# Fitting a nanobody to a Nakamurella nucleotide pyrophosphohydrolase

This site on a nucleotide pyrophosphohydrolase from Nakamurella mixes nonpolar side chains with charged groups and exposed loop backbone. A binder must cover the greasy surface while compensating any polar group that it takes away from water.

Target sequence: MITPHTSGPGPQIDAFTGRLRAWPVSSWRHGDRAARTRRALQELADLAAPQPGEHPVPDLGAHVLADQLVVLVRAARDAGVEEDRLAGLLDALAGDLGLRR

Starting nanobody (VHH): QVQLQESGGGLVQPGGSLRLSCAASGFTGNFIFSSWVRQAPGEGREWVSTISWDGSTKYYADSVEGRFTIARDNVKNTLYLLMDSLKSDDTAVYYCARFGYDSETAPFAYWGQGTQVTVSS

This is the structural model for those sequences.
């Protein structure tokens, strides 16, 4: 296939965030899932920002973690981060959360 | 330059009520969530409540659910926290925060300077 598709992790993000948006708050309390997700959010923010490490992602409650993820993936894509890099980060996060790829 | 300014804090008796406001200026980007976070003396920051940009989704920490109401006024670009049935445990500095994406500024969160709420008998 030579014609490029819609590039980026849009379909992967939609599937992944849909699973996370369906989680009750008790699922976020399990183990260190929220903490692991916030570390991934911070990694995305650092990739998207011109000055990494100076843009801390706040804790706004577990209910919005999936939406924060969507926002930060979009920002990283706009900043030029490669799609394979983003997909790899999401795959790593899925593994950290105990989810199948 | 984005600026967030809280107001409406003060001293109140247990069982009393307060309304906090957070006015935003200088913001030209998009934000997805607006939130209240509080910090009691000698403690870390504690998330209180979050509202989506269109006001359709609201979340509360267990410690305040049923007593606090988050709201926004898109015309005034102002975030509110209506606090009822206040307890001594609610004593803290209350900060508003806004999370979103703006390709011009790249910071994903903005914070106000805080407003003190003191609940004492």

All structures and changes in binding here come from computation, not measurement. Numbering runs sequentially along each chain, without an antibody scheme. Each trial makes replacements in the incumbent, the best binder so far.

## The central nonpolar patch and its flanks

Trial 1 combines Ser35Arg, Phe108Asn and Ala109Val. Binder Ser35 grazes target Leu60, Phe108 rests among target Ala45, Ala48, Leu72 and Ala75, and Ala109 meets target Pro58. Is binding stronger or weaker?

Prediction: Much weaker, with no reliable pose. Losing a ring from a nonpolar patch is a plausible cause, but the replacements cannot be separated.

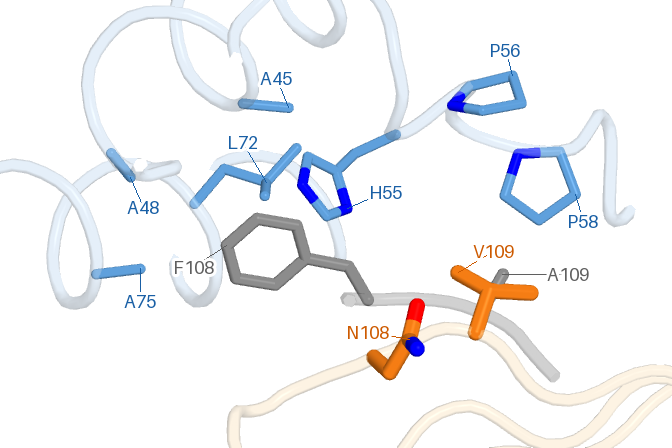
Phe108Asn and Ala109Val laid onto the earlier pose near target Ala45, Pro58 and Leu72, with old side chains gray, new ones orange and target residues blue. Each close-up shows one of several predicted models, with close polar atoms joined by dashes; the text counts only contacts that most of the models share.

Trial 2 makes Phe99Tyr in CDR3, where the original ring contacts target Pro58, Leu60, Gln68, Val71 and Leu72. Does the variant retain less affinity than the incumbent?

Prediction: Yes, far less, and its placement is uncertain. Tyrosine adds only a hydroxyl, so this pocket probably lacks the room or a hydrogen-bond partner for it.

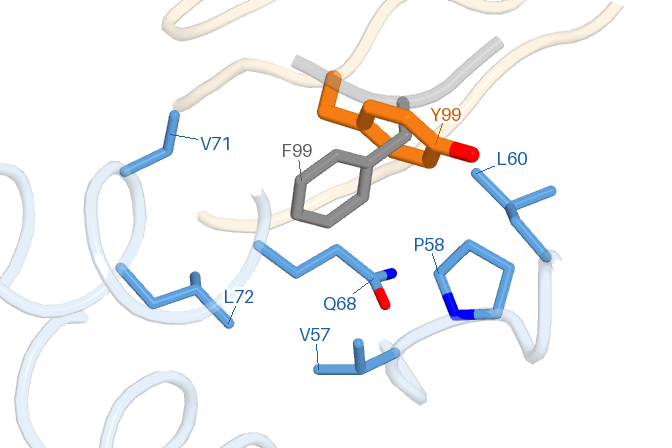
Phe99Tyr with target Pro58, Leu60, Val71 and Leu72.

Trial 3 joins Ser35Thr, Tyr59Glu and Phe99His. Binder Tyr59, in CDR2, lies against target His63 and Val64, while the other two reach target Leu60. Would ordering this variant give a better binder?

Prediction: No, a far worse one, without a dependable pose. Added polarity against nonpolar surface may be responsible.

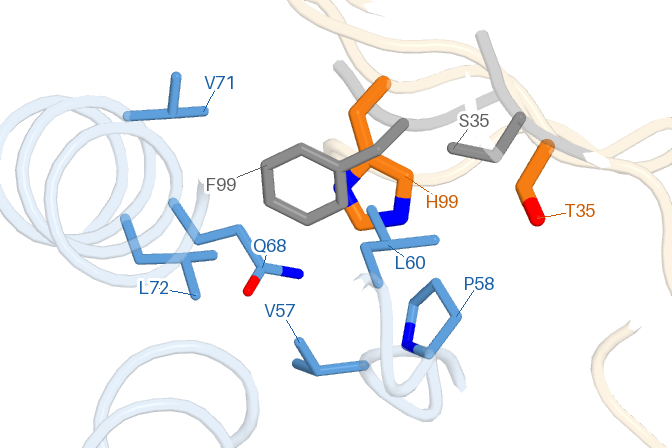
Phe99His and Ser35Thr with target Leu60, Gln68 and Val71.

Trial 4 makes Phe33Val, Thr50Trp and Phe108Tyr. Binder Phe33 touches target Val64 and Asp67, Thr50 hydrogen-bonds to the backbone of target Leu60, and Phe108 covers the alanine-rich patch. What is the effect on affinity?

Prediction: Affinity decreases sharply, and no clear binding mode emerges. Tryptophan removes threonine's hydrogen-bonding hydroxyl and adds bulk, though any of the three could contribute.

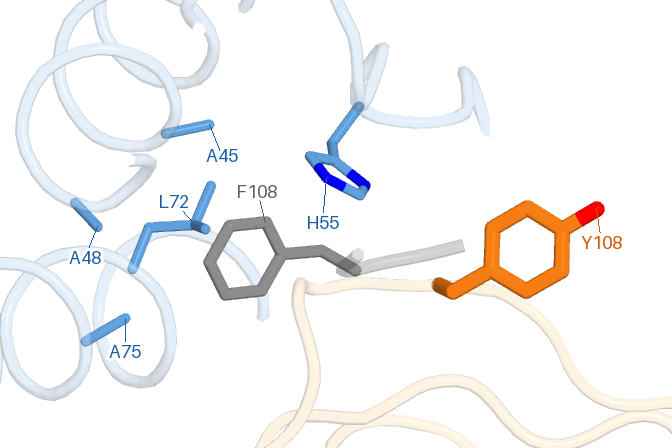
Phe108Tyr with target Ala45, Ala48, Leu72 and Ala75.

## The surface around target His63 and Val64

Trial 5 makes Tyr59Ile alone, replacing the ring beside target His63 and Val64. Would the variant bind less well than the incumbent?

Prediction: Yes, less well, and its contacts are unresolved. A branched aliphatic chain may be a poor substitute for a flat ring here.

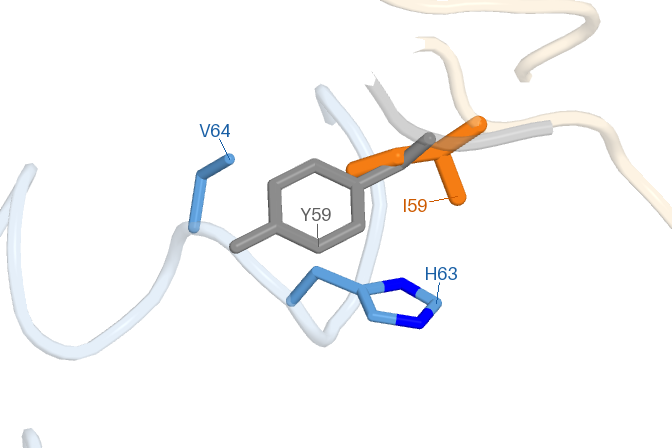
Tyr59Ile with target His63 and Val64.

Trial 6 combines Phe33Leu, Tyr59Met and Phe108Arg. The first two original rings share target Val64, and the third reaches target Leu72 and nearby alanines. Is binding stronger or weaker?

Prediction: Much weaker, with no trustworthy pose. Burying arginine's charge in a nonpolar patch could be costly, but this trial does not isolate it.

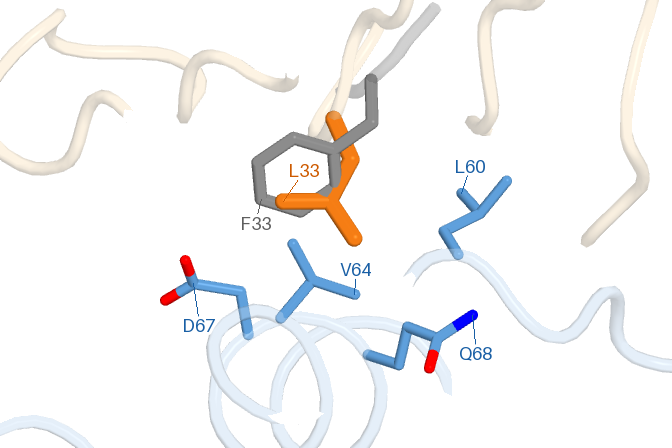
Phe33Leu with target Leu60, Val64 and Asp67.

Trial 7 makes Tyr59Arg, putting a positive charge where the ring meets target His63 and Val64. Does the variant retain less affinity?

Prediction: Yes, far less, and it cannot be placed reliably. A flexible, charged chain presumably covers this surface poorly.

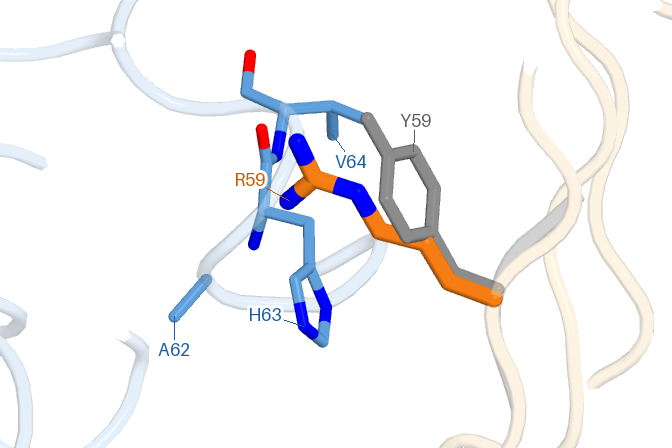
Tyr59Arg laid onto the earlier pose near target Ala62, His63 and Val64.

## CDR1 and CDR3 along the helix and loop

Trial 8 makes Ile32Val, Phe33Leu and Tyr101Leu. In CDR1, Ile32 touches target Val71, and Phe33 target Val64 and Asp67. In CDR3, Tyr101 contacts target Ala75 and hydrogen-bonds to target Asp78. Would ordering this variant give a better binder?

Prediction: Yes, a far better one, which becomes the incumbent. Binder Val32 has no steady contact, Leu33 keeps the same partners, and Leu101 lies against target Val71, Arg74 and Ala75. Smaller side chains may settle more easily against the helix, outweighing the lost hydrogen bond.

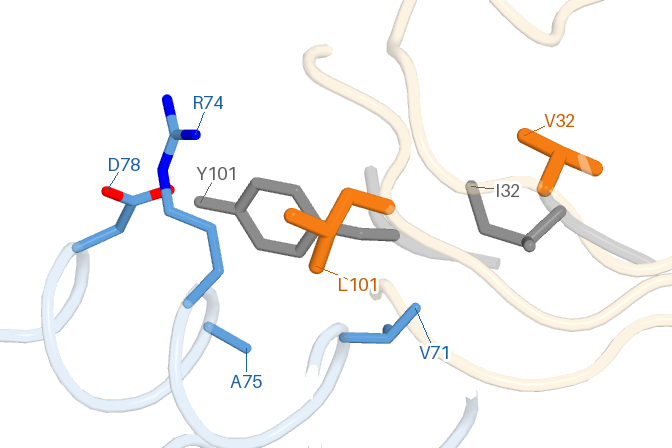
Tyr101Leu and Ile32Val with target Val71, Arg74, Ala75 and Asp78.

Trial 9 makes Ala109Ile, enlarging a CDR3 residue that meets target Pro58. How does affinity respond?

Prediction: Affinity decreases. Isoleucine touches the same proline, so the contacts do not explain the loss, although crowding is possible.

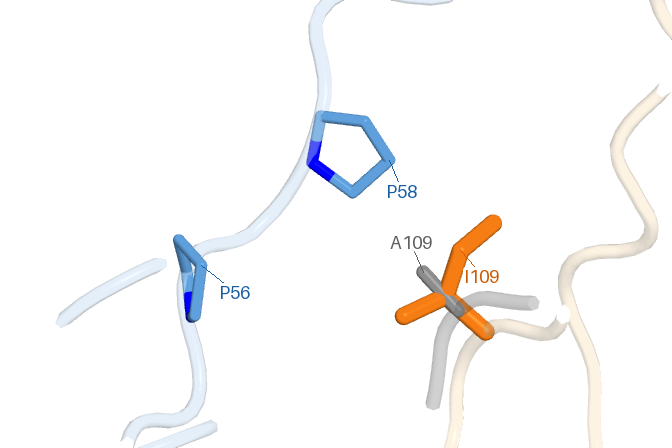
Ala109Ile with target Pro56 and Pro58.

Trial 10 makes Leu33Phe, restoring the ring where leucine meets target Val64 and Asp67. Would this bind less well than the incumbent?

Prediction: Yes, less well. The partners are unchanged, suggesting a difference in shape fit. This lone reversal supports giving binder Leu33 some credit for trial 8.

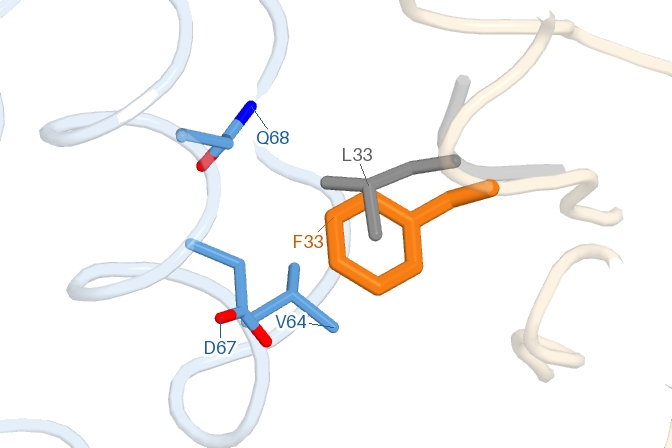
Leu33Phe with target Val64, Asp67 and Gln68.

Trial 11 makes Leu101Ser, shortening the chain beside target Val71, Arg74 and Ala75. Is binding stronger or weaker?

Prediction: Neither; it is about equal, and leucine stays. Serine only brushes target Val71, while binder Pro107 gains contact with target His55. Leucine's packing here therefore seems dispensable.

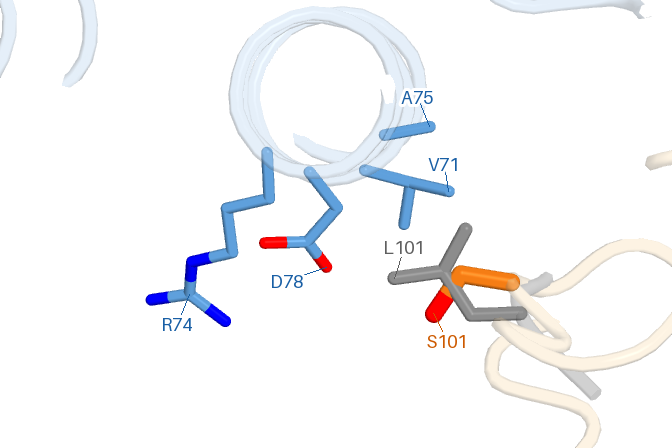
Leu101Ser with target Val71, Arg74 and Ala75.

## Around target Leu60 and Val64

Trial 12 combines Thr57Arg, Phe99Leu and Gly100Asn. Binder Thr57 has no lasting contact, Phe99 fills the pocket around target Leu60 and Leu72, and Gly100 skims target Val71. Does the variant retain less affinity?

Prediction: Yes, far less, with no settled pose. This fits a need for phenylalanine at binder position 99, although the other replacements may also hurt.

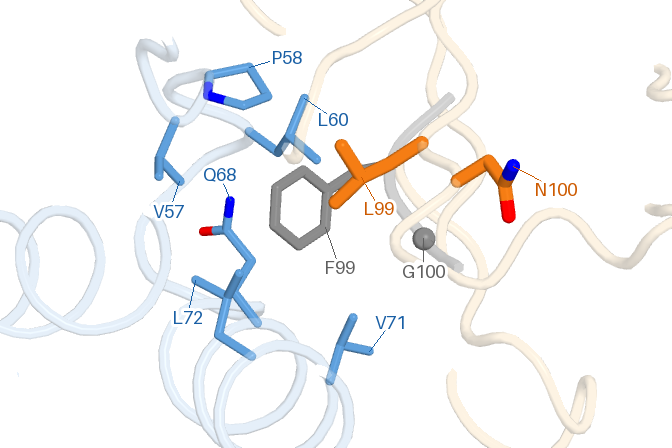
Phe99Leu and Gly100Asn with target Leu60, Val71 and Leu72.

Trial 13 makes Tyr59His, changing the ring against target His63 and Val64. Would ordering it give a better binder?

Prediction: No, an equivalent one, so tyrosine stays. Histidine keeps contact with target His63 but not Val64. Set beside isoleucine and arginine, it suggests that a flat aromatic ring is what matters.

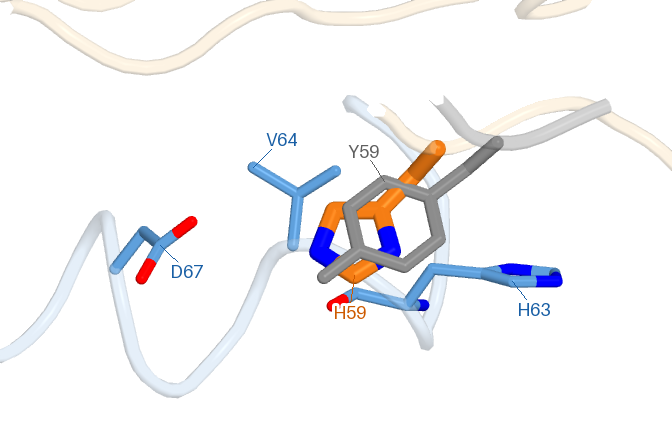
Tyr59His with target His63, Val64 and Asp67.

Trial 14 makes Ser35Leu in CDR1, where serine only just reaches target Leu60. What happens to affinity?

Prediction: Affinity falls steeply. Leucine presses against target Leu60, but the pose shifts. Binder Leu33 loses target Val64, and framework Trp47 loses both target Gly61 and its hydrogen bond to the Leu60 backbone. The extra bulk appears to lever neighboring contacts apart.

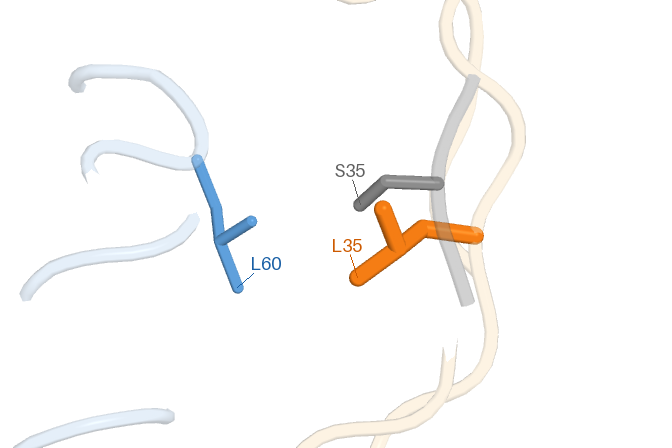
Ser35Leu with target Leu60.

Trial 15 makes Gly29Ser, Val32Ile and Leu33Phe in CDR1. Of the old residues, only Leu33 steadily touches the target, at Val64 and Asp67. Would the variant bind less well?

Prediction: Yes, less well. Binder Ile32 reaches target Asp67 and Val71, Phe33 meets target Leu60, Val64 and Gln68, and Ser29 finds no steady partner. More contacts need not mean a better fit, and trial 10 points to phenylalanine as a likely cause.

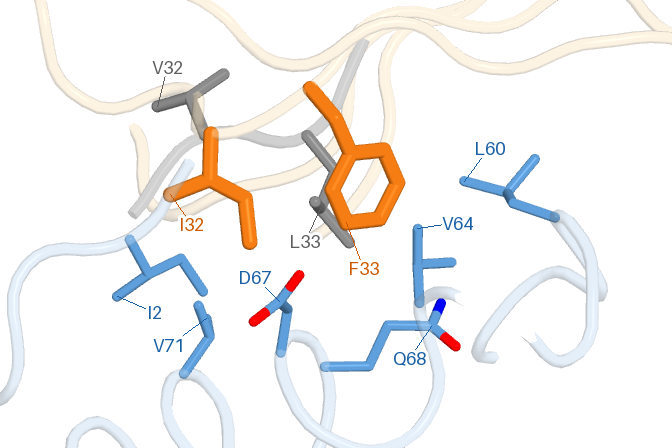
Leu33Phe and Val32Ile with target Leu60, Val64, Asp67 and Val71.

Trial 16 makes Leu33Gln, placing an amide where leucine meets target Val64 and Asp67. Is binding stronger or weaker?

Prediction: Much weaker, with no credible pose. Glutamine is close to leucine in size, so its polarity is the probable problem.

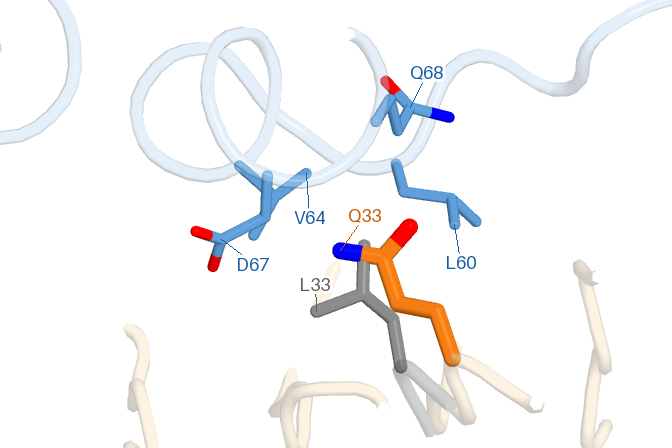
Leu33Gln with target Leu60, Val64 and Asp67.

## The rim of the interface

Trial 17 makes Ser52Arg in CDR2, where serine has no stable target contact. Does the variant retain less affinity than the incumbent?

Prediction: No, it holds more and becomes the incumbent. Arginine forms a salt bridge with target Asp67, which apparently outweighs repulsion from nearby target Arg21.

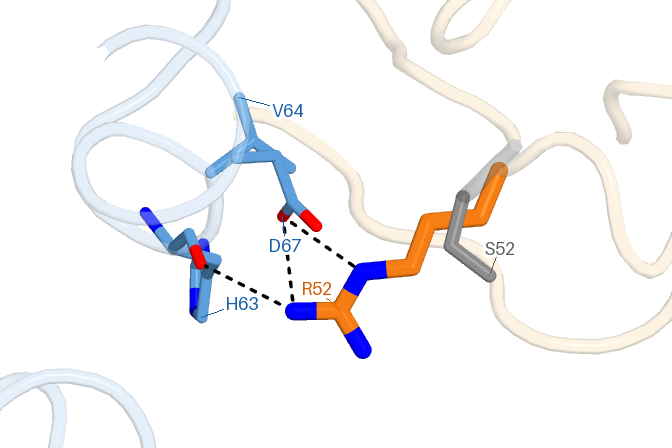
Ser52Arg with target His63, Val64 and Asp67.

Trial 18 makes Pro107Lys in CDR3, where proline leans on target His55. Would ordering it give a better binder?

Prediction: No, an equivalent one, and proline stays. Lysine makes no lasting contact, while binder Phe108 gains target Val57 and loses target Ala48 and Ala75. This edge seems to tolerate some rearrangement.

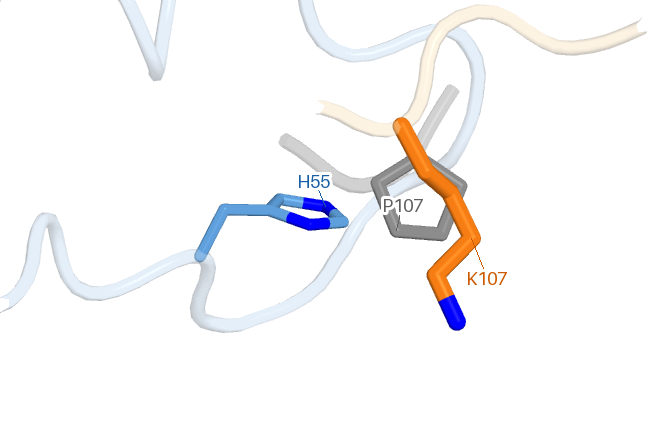
Pro107Lys with target His55.

## The whole interface

The best design is that of trial 17, carrying Ile32Val, Phe33Leu, Ser52Arg and Tyr101Leu. It is predicted to bind far better than the start, with moderate confidence in the modelled interface.

Final sequence: QVQLQESGGGLVQPGGSLRLSCAASGFTGNFVLSSWVRQAPGEGREWVSTIRWDGSTKYYADSVEGRFTIARDNVKNTLYLLMDSLKSDDTAVYYCARFGLDSETAPFAYWGQGTQVTVSS

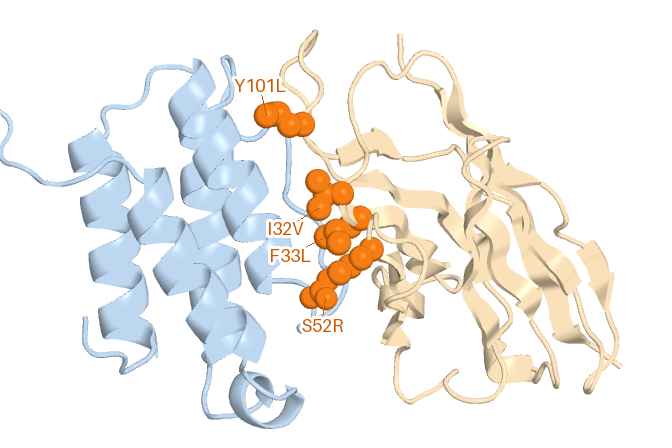
The final complex, with the target pale blue, the binder pale orange and side chains that differ from the start as orange spheres.

The predictions favor a nonpolar core, with binder Phe99 between the target's loop and helix and Leu33 against target Val64. Binder Phe108 covers the alanine-rich patch, though it is never replaced alone, and Trp47 and Thr50 hydrogen-bond to the backbone of target Leu60. Around this core, they favor an aromatic ring at binder position 59 and arginine at 52 to pair with target Asp67. Binder positions 101 and 107 appear more forgiving.

The changes they advise against in the binder are added polarity at 33 or 99, a return to phenylalanine at 33, loss of the ring at 59, and extra bulk at 35 or 109.